# Refining a nanobody against a ribbon-helix-helix protein

The target is a ribbon-helix-helix domain-containing protein from Puniceispirillum.

Target sequence: MIQKRQKRNVRLAHLRTTIVLEPYIWECISDIMQRESIDLDWFCQEIDKRRQFSSLASSMRIVTLFYFRLLAHSYENSMKKQKAGTPILSAPTTARNPVDHLKSDNLRSAFNRFARNEKRV

Starting nanobody, numbered sequentially along the chain: QVQLVESGGGLVQAGGSLRLSCAASGSTSSIHNSGWYRQAPGKERELVAAINAFTGPTYYADSVKGRFTISRDNAKNTVYLQMNSLKPEDTAVYYCAARTGAGGEIYWGQGTQVTVSS

Modelled complex:
Amino acid sequence: MIQKRQKRNVRLAHLRTTIVLEPYIWECISDIMQRESIDLDWFCQEIDKRRQFSSLASSMRIVTLFYFRLLAHSYENSMKKQKAGTPILSAPTTARNPVDHLKSDNLRSAFNRFARNEKRV
Amino acid sequence: QVQLVESGGGLVQAGGSLRLSCAASGSTSSIHNSGWYRQAPGKERELVAAINAFTGPTYYADSVKGRFTISRDNAKNTVYLQMNSLKPEDTAVYYCAARTGAGGEIYWGQGTQVTVSS
Repeated sequence: MIQKRQKRNVRLAHLRTTIVLEPYIWECISDIMQRESIDLDWFCQEIDKRRQFSSLASSMRIVTLFYFRLLAHSYENSMKKQKAGTPILSAPTTARNPVDHLKSDNLRSAFNRFARNEKRV
Repeated sequence: QVQLVESGGGLVQAGGSLRLSCAASGSTSSIHNSGWYRQAPGKERELVAAINAFTGPTYYADSVKGRFTISRDNAKNTVYLQMNSLKPEDTAVYYCAARTGAGGEIYWGQGTQVTVSS
């Protein structure tokens, strides 16, 4: 069975557009937005600033992939530290003023890696 | 809806100059980003320069900074790449690219060969 792609409207810097993505990708994007305390418009605007000639939908898939790969690496490093000593309570989500704070290293790194990828086709 | 026609490639000696042109036709008012990629034999296609329809030039590869200039003529719907101080390592097929709107269809030219002899 093939799941239907889902449409969502977003506002970019100069116009509004509709993005069509697979439900699994929308679930992943919702997870990023919750973890990072961001909304869809902001997420798409940051991708749009960095994309050159990839479609916005393709760009969102790529950034989402980079984000979770980097997140997995962060957990692997945390597990190494926990194995070496007393367990570290993982409360990495105690962000104060998340809207006013710099975005996490994982999200910033995902955007930077995406921007580098846009330079090579 | 958008067609890109490249011109200006050719053979030039090192230290010389060429100007590439990319003329756009069709729904050209929808173009938000334009640029040039190049591909040398056996290498990945790399972005050389890019220009935003609203804000001007947005990118130059480190290998071409100070030597190449991207510009556009809105009246002619044409994007230019001025290539000065050419080196043998600039030898490649140069492709014009354009992206429409935010949802963005991507259009490519056919490519034009630039050969820089030593």

All structures and binding effects described here are computed predictions, not measurements.

## 1. F54Y

The nanobody's Phe54, in CDR2, rests against target His14. What happens when it gains a hydroxyl?

The substitution is predicted to be damaging, so the starting design remains the parent. The mutant has no reliable binding pose, and the contacts leave the cause unexplained.

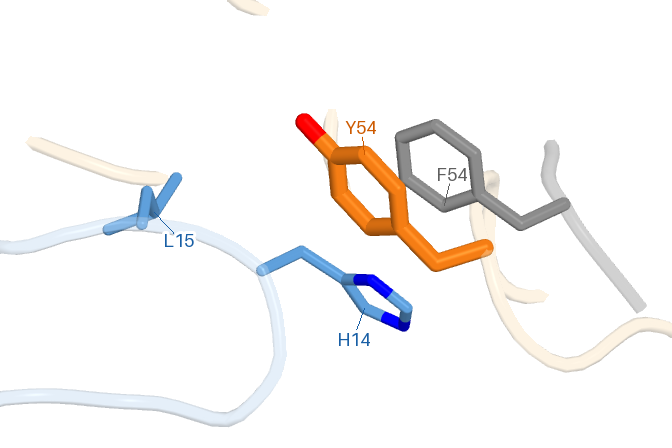
F54Y beside target His14 and Leu15, with the old side chain gray, the new one orange and target residues blue. Here and below, any dashes link polar atoms that lie close in one sampled model; some don't hold up in repeat predictions, and the text doesn't count them.

## 2. G101E

Gly101 in CDR3 only grazes target Arg51. How does a negatively charged glutamate fare there?

It is predicted to be harmful. No dependable complex emerges, despite the nearby positive charge. The loop may need glycine's flexibility.

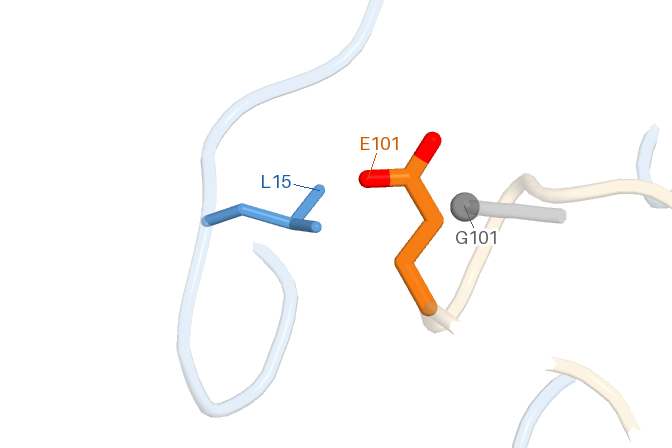
G101E shown with target Leu15.

## 3. G103S

CDR3's Gly103 lightly touches target Thr17, Arg51, Ser55 and Leu56. What does a small polar serine do?

This mutant is predicted to be damaging. Its placement on the target is uncertain, so no particular contact can be blamed.

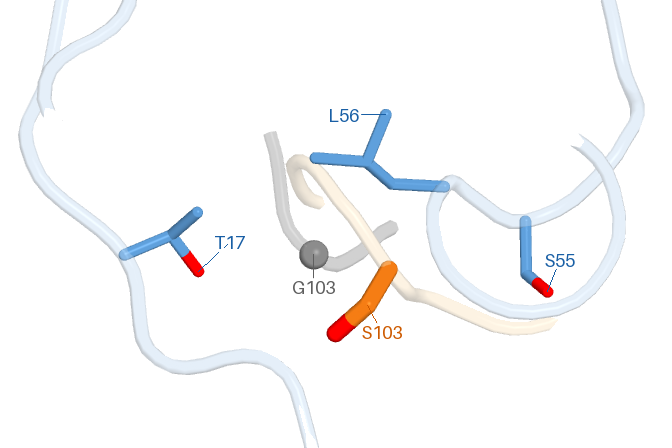
G103S with target Thr17, Ser55 and Leu56.

## 4. A102L

Ala102 in CDR3 lies against target Leu12 and Thr17 and has a backbone hydrogen bond to target Arg51. How does leucine compare?

Leucine is predicted to be harmful, leaving no convincing pose. Its bulk may crowd the loop, outweighing any attraction to a hydrophobic neighbor.

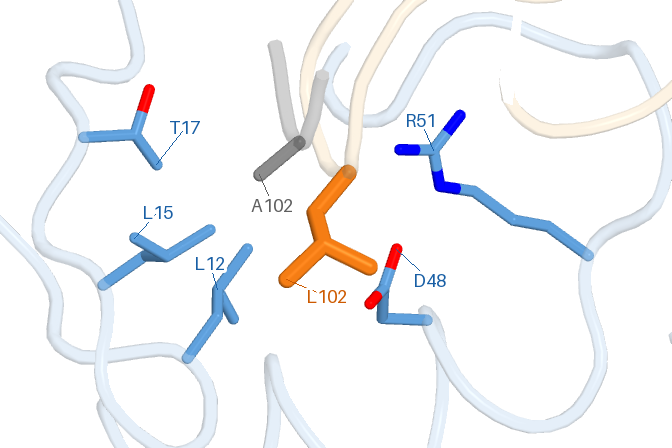
A102L among target Leu12, Leu15, Thr17, Asp48 and Arg51.

## 5. G101Y

What if CDR3's Gly101, in slight contact with target Arg51, becomes an aromatic tyrosine?

The ring is predicted to be damaging, and the mutant cannot be placed reliably. With two dissimilar replacements faring poorly, losing glycine may itself be the problem.

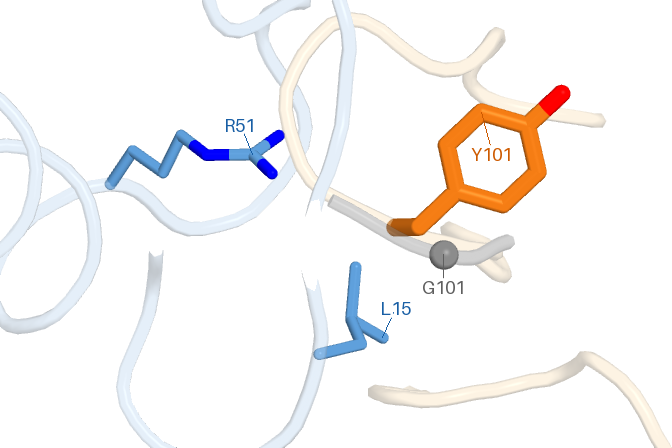
G101Y overlaid on the parent's pose, with target Leu15 and Arg51.

## 6. A98T

Ala98, near the base of CDR3, just brushes target Phe53. What is the effect of threonine?

The change is predicted to be harmful. No clear binding mode appears; one possibility is that a polar hydroxyl suits this spot poorly.

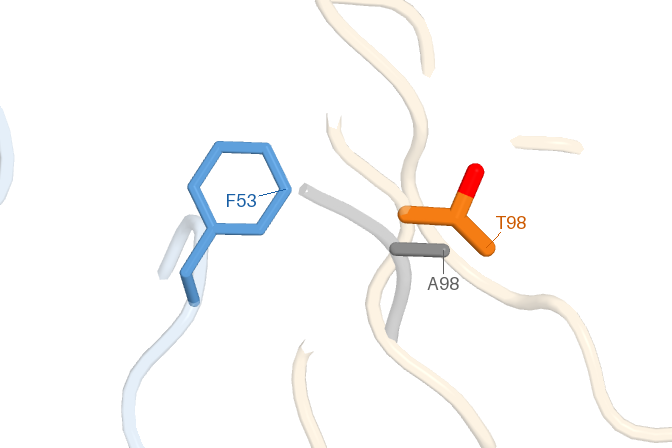
A98T beside target Phe53.

## 7. N33W

Asn33 in CDR1 hydrogen-bonds to the side chain and backbone of target Gln52 and leans on target Phe53. How does tryptophan fare?

Tryptophan is predicted to be damaging and yields no trustworthy pose. Its broad, rigid ring probably fits badly where a compact amide meets the target.

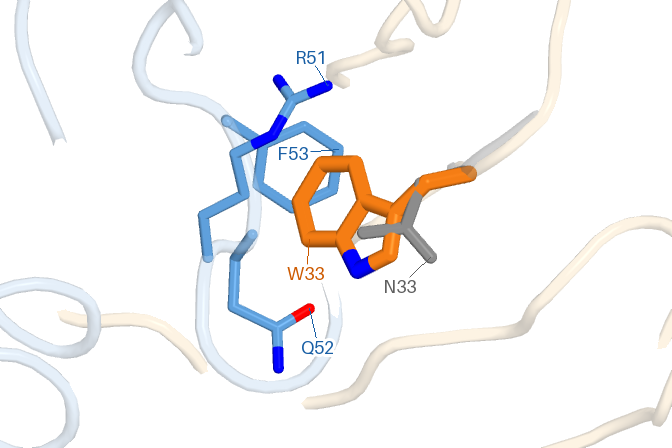
N33W overlaid on the parent's pose, with target Arg51, Gln52 and Phe53.

## 8. I106V

CDR3's Ile106 sits against target Phe53 and Ser54. What follows from shortening it by one carbon?

Valine is predicted to be advantageous, and this mutant becomes the parent. Val106 keeps both contacts, although the nanobody's Asn33 loses its hydrogen bonds to target Gln52. The smaller side chain may fit more easily, but the contacts alone do not explain the gain.

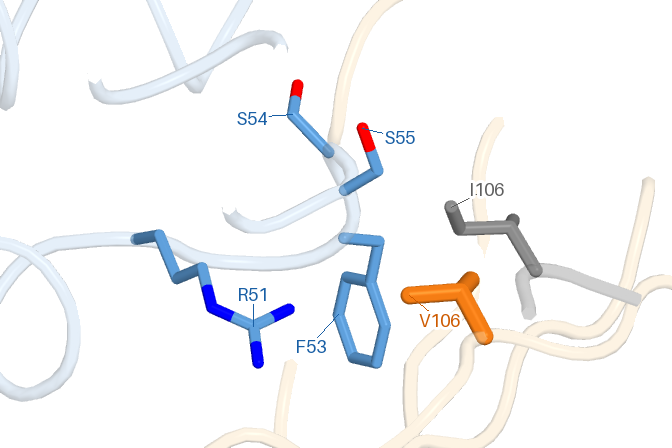
I106V with target Arg51, Phe53, Ser54 and Ser55.

## 9. G101Y

In the new parent, CDR3's Gly101 has no consistent target contact. How does tyrosine fare in this setting?

Again it is predicted to be harmful, and glycine stays. Tyr101 does reach target Leu15, but that contact apparently fails to repay the loss of backbone freedom.

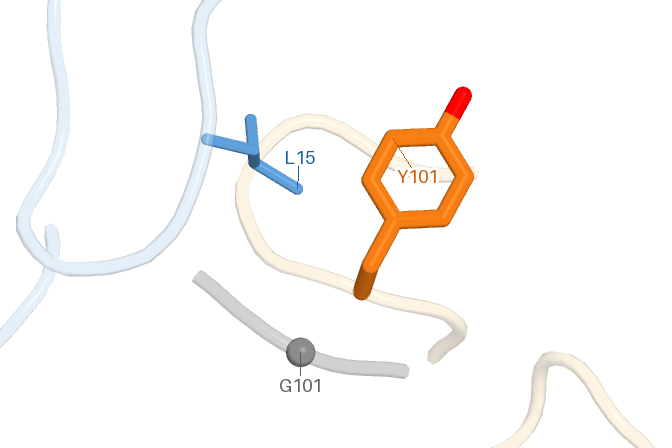
G101Y beside target Leu15.

## 10. G35W

Gly35 in CDR1 makes only glancing contact with target Phe53. What happens with tryptophan, the largest side chain?

The substitution is predicted to be severely damaging. No credible complex is found, perhaps because the ring takes space that the target's Phe53 needs.

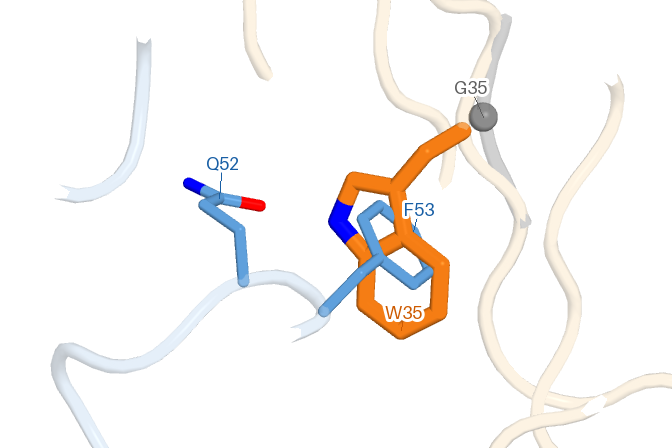
G35W overlaid on the parent's pose, with target Gln52 and Phe53.

## 11. A102G

In the current parent, CDR3's Ala102 only skims target Leu12, Leu15 and Asp48. What does removing its methyl group do?

This is predicted to be helpful, and the parent now carries A102G/I106V. The Gly102 backbone hydrogen-bonds to target Arg51, while neighboring Gly103 gains backbone bonds to target Thr17 and the main chain of target Leu56. A slimmer, more flexible loop probably settles closer, consistent with leucine's poor showing here.

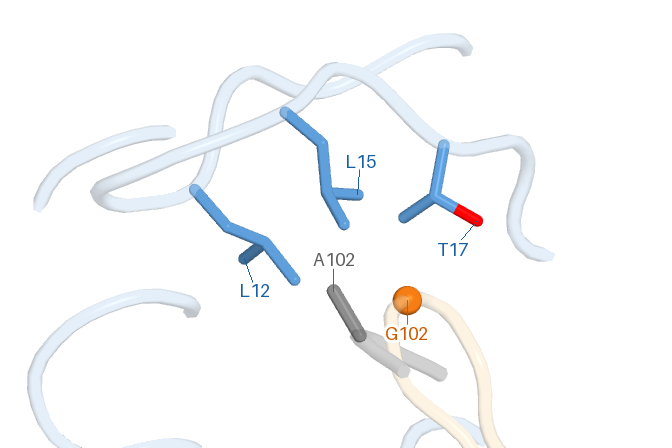
A102G with target Leu12, Leu15 and Thr17, the earlier nanobody overlaid on the mutant's pose.

## 12. N33R

CDR1's Asn33 still touches target Phe53 but no longer bonds to target Gln52. How does arginine compare?

Arginine is predicted to be advantageous and joins the parent. It keeps the Phe53 contact and restores a hydrogen bond to Gln52. Unlike tryptophan, its long, flexible chain can presumably lie along the target's ring while bringing a polar tip within reach.

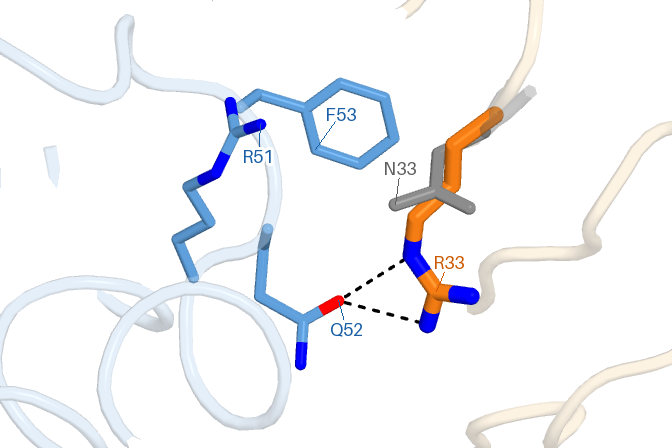
N33R with target Arg51, Gln52 and Phe53.

## 13. G35M

What if CDR1's Gly35, still just brushing target Phe53, becomes a flexible, hydrophobic methionine?

Methionine is predicted to be very harmful, and no reliable pose remains. Together with the tryptophan result, this suggests too little room even for a side chain that can bend.

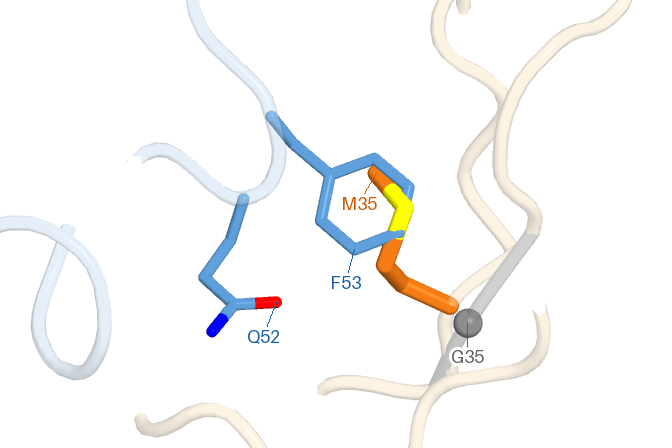
G35M overlaid on the parent's pose, with target Gln52 and Phe53.

## 14. A98V

CDR3's Ala98 remains in marginal contact with target Phe53. What does valine change?

It is predicted to be tolerated, with no clear gain, so the parent keeps alanine. Val98 likewise only grazes Phe53. Valine resembles threonine in shape, hinting that the hydroxyl causes threonine's penalty, though those mutants have different parents.

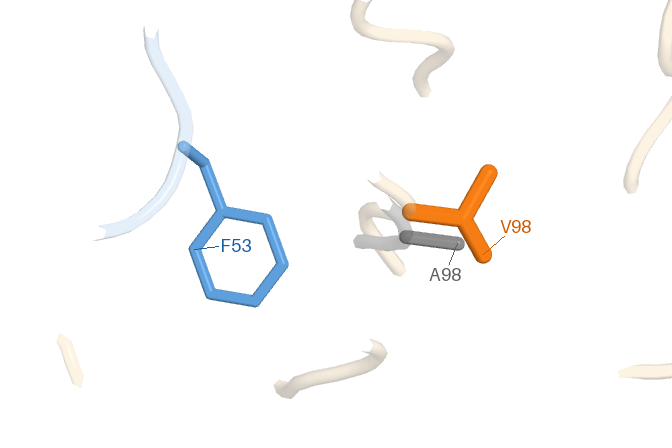
A98V beside target Phe53.

## 15. A97L/G103W

In CDR3, Ala97 rests on target Phe53, while the Gly103 backbone hydrogen-bonds to target Thr17, Arg51 and Leu56. What happens when both residues grow?

The pair is predicted to be highly damaging, with no well-defined complex. Leucine could crowd Phe53, or tryptophan could displace the loop; their effects cannot be separated.

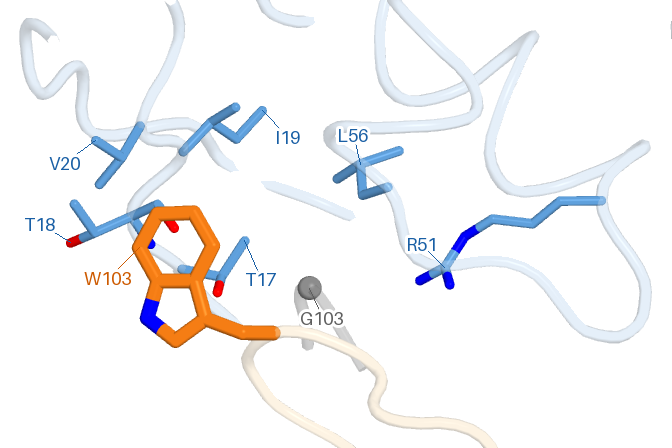
G103W overlaid on the parent's pose, with target Thr17, Thr18, Ile19, Val20, Arg51 and Leu56.

## 16. V106L

Val106 in CDR3 contacts target Phe53 and Ser54. How does leucine, another hydrophobic residue, fare?

This swap is predicted to be strongly harmful, and the pose becomes uncertain. Valine and isoleucine branch next to the backbone, whereas leucine branches farther out, so shape probably matters as well as size.

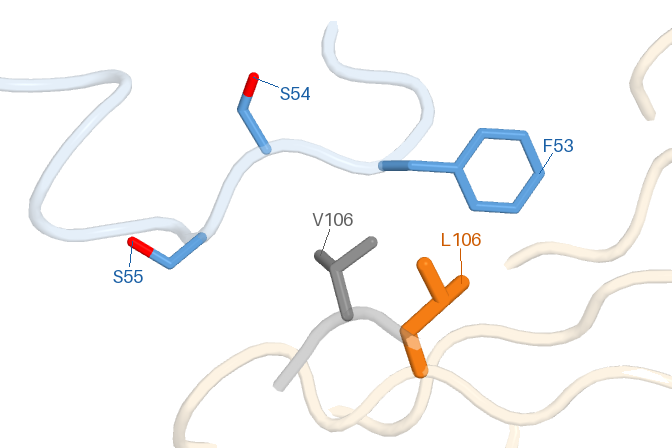
V106L with target Phe53, Ser54 and Ser55.

## 17. A97W

CDR3's Ala97 sets its methyl group against target Phe53. What results from a tryptophan there?

The mutant is predicted to be severely damaging and lacks a convincing pose. Aromatic rings can stack, but here the added ring more likely blocks the space that Phe53 occupies.

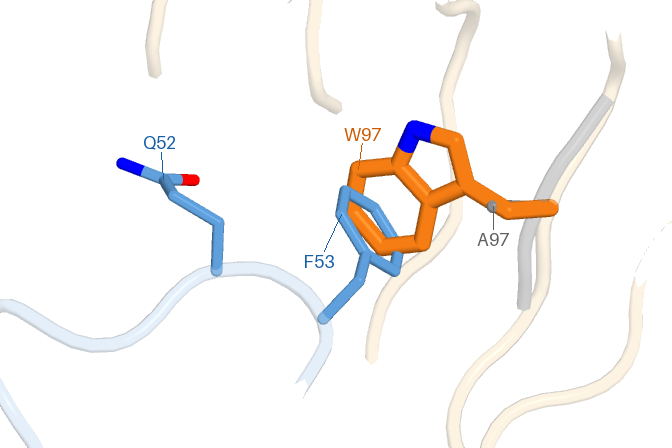
A97W overlaid on the parent's pose, with target Gln52 and Phe53.

## 18. R99Y

Arg99 in CDR3 lies against target Phe53 and the like-charged Arg51, and hydrogen-bonds to the backbone of target Gln52. What does an uncharged tyrosine do?

Tyrosine is predicted to be very harmful. No dependable binding mode survives, suggesting that arginine's packing and hydrogen bonding outweigh any repulsion.

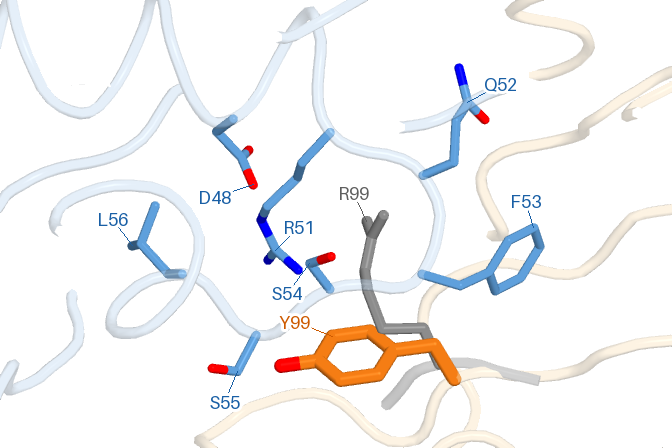
R99Y among target Asp48, Arg51, Gln52, Phe53, Ser54, Ser55 and Leu56.

## 19. A98V/G103E

In CDR3, Ala98 grazes target Phe53, and the Gly103 backbone bonds to target Thr17, Arg51 and Leu56. How do valine and glutamate fare together?

The combination is predicted to be advantageous, and both substitutions are kept. Val98 still hardly meets Phe53. Glu103 preserves the backbone bonds and adds a hydrogen bond to the main chain of target Ala57. Elsewhere, nanobody Arg33 gains packing against target Gln52, while nanobody Leu47 loses its contact with Phe53.

Since A98V alone is predicted to be harmless but no better, glutamate probably drives the gain. It may reach a backbone partner that serine cannot, although the serine mutant has a different parent.

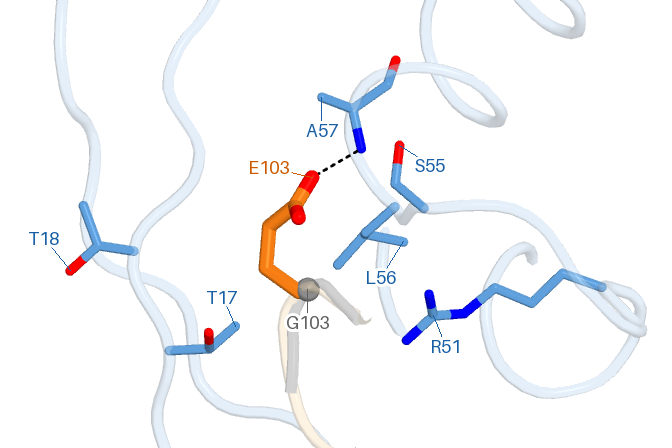
G103E with target Thr17, Thr18, Arg51, Ser55, Leu56 and Ala57.

## What this target wants from a binder

The best design carries N33R/A98V/A102G/G103E/I106V. It is predicted to be far better than the starting nanobody, with a confidently modelled interface.

Final sequence: QVQLVESGGGLVQAGGSLRLSCAASGSTSSIHRSGWYRQAPGKERELVAAINAFTGPTYYADSVKGRFTISRDNAKNTVYLQMNSLKPEDTAVYYCAVRTGGEGEVYWGQGTQVTVSS

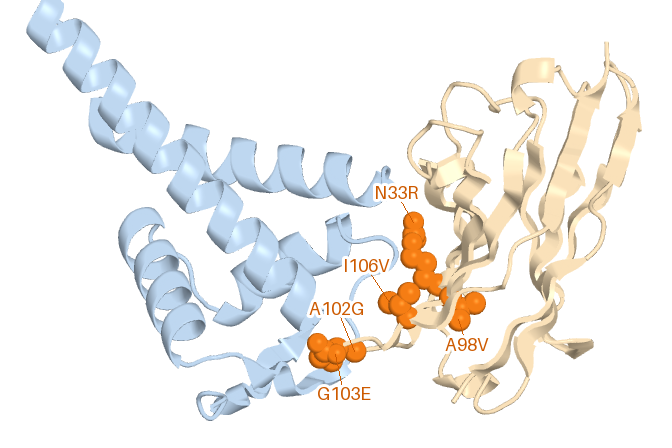
The whole final complex, with the target pale blue, the nanobody pale orange and side chains that differ from the start as orange spheres.

The predictions favor a close fit around target Phe53, which meets nanobody Arg33, Tyr37, Ala50, Ala97, Arg99 and Val106. Among the residues tried, they prefer glycine at 35, alanine at 97 and valine at 106. Arginine suits 33 and 99, combining packing with hydrogen bonds to target Gln52; Arg99 also forms a salt bridge with target Asp48 in the final model.

In CDR3, they favor glycine at 101 and 102 and probably glutamate at 103, with positions 102 and 103 holding the target largely through backbone hydrogen bonds.

The framework, never varied here, holds the target's tail. Nanobody Tyr37, Arg45 and Trp108 meet target Val121, and nanobody Glu46 pairs with target Arg120. Framework Leu47, joined by CDR2's Tyr59, contacts target Lys119.

The predictions disfavor bulk at nanobody positions 35, 97 and 102, leucine at 106, and the aromatic replacements tried at 33, 54, 99 and 101. Overall, they favor leaving room for the target's Phe53 and adding hydrogen bonds around it.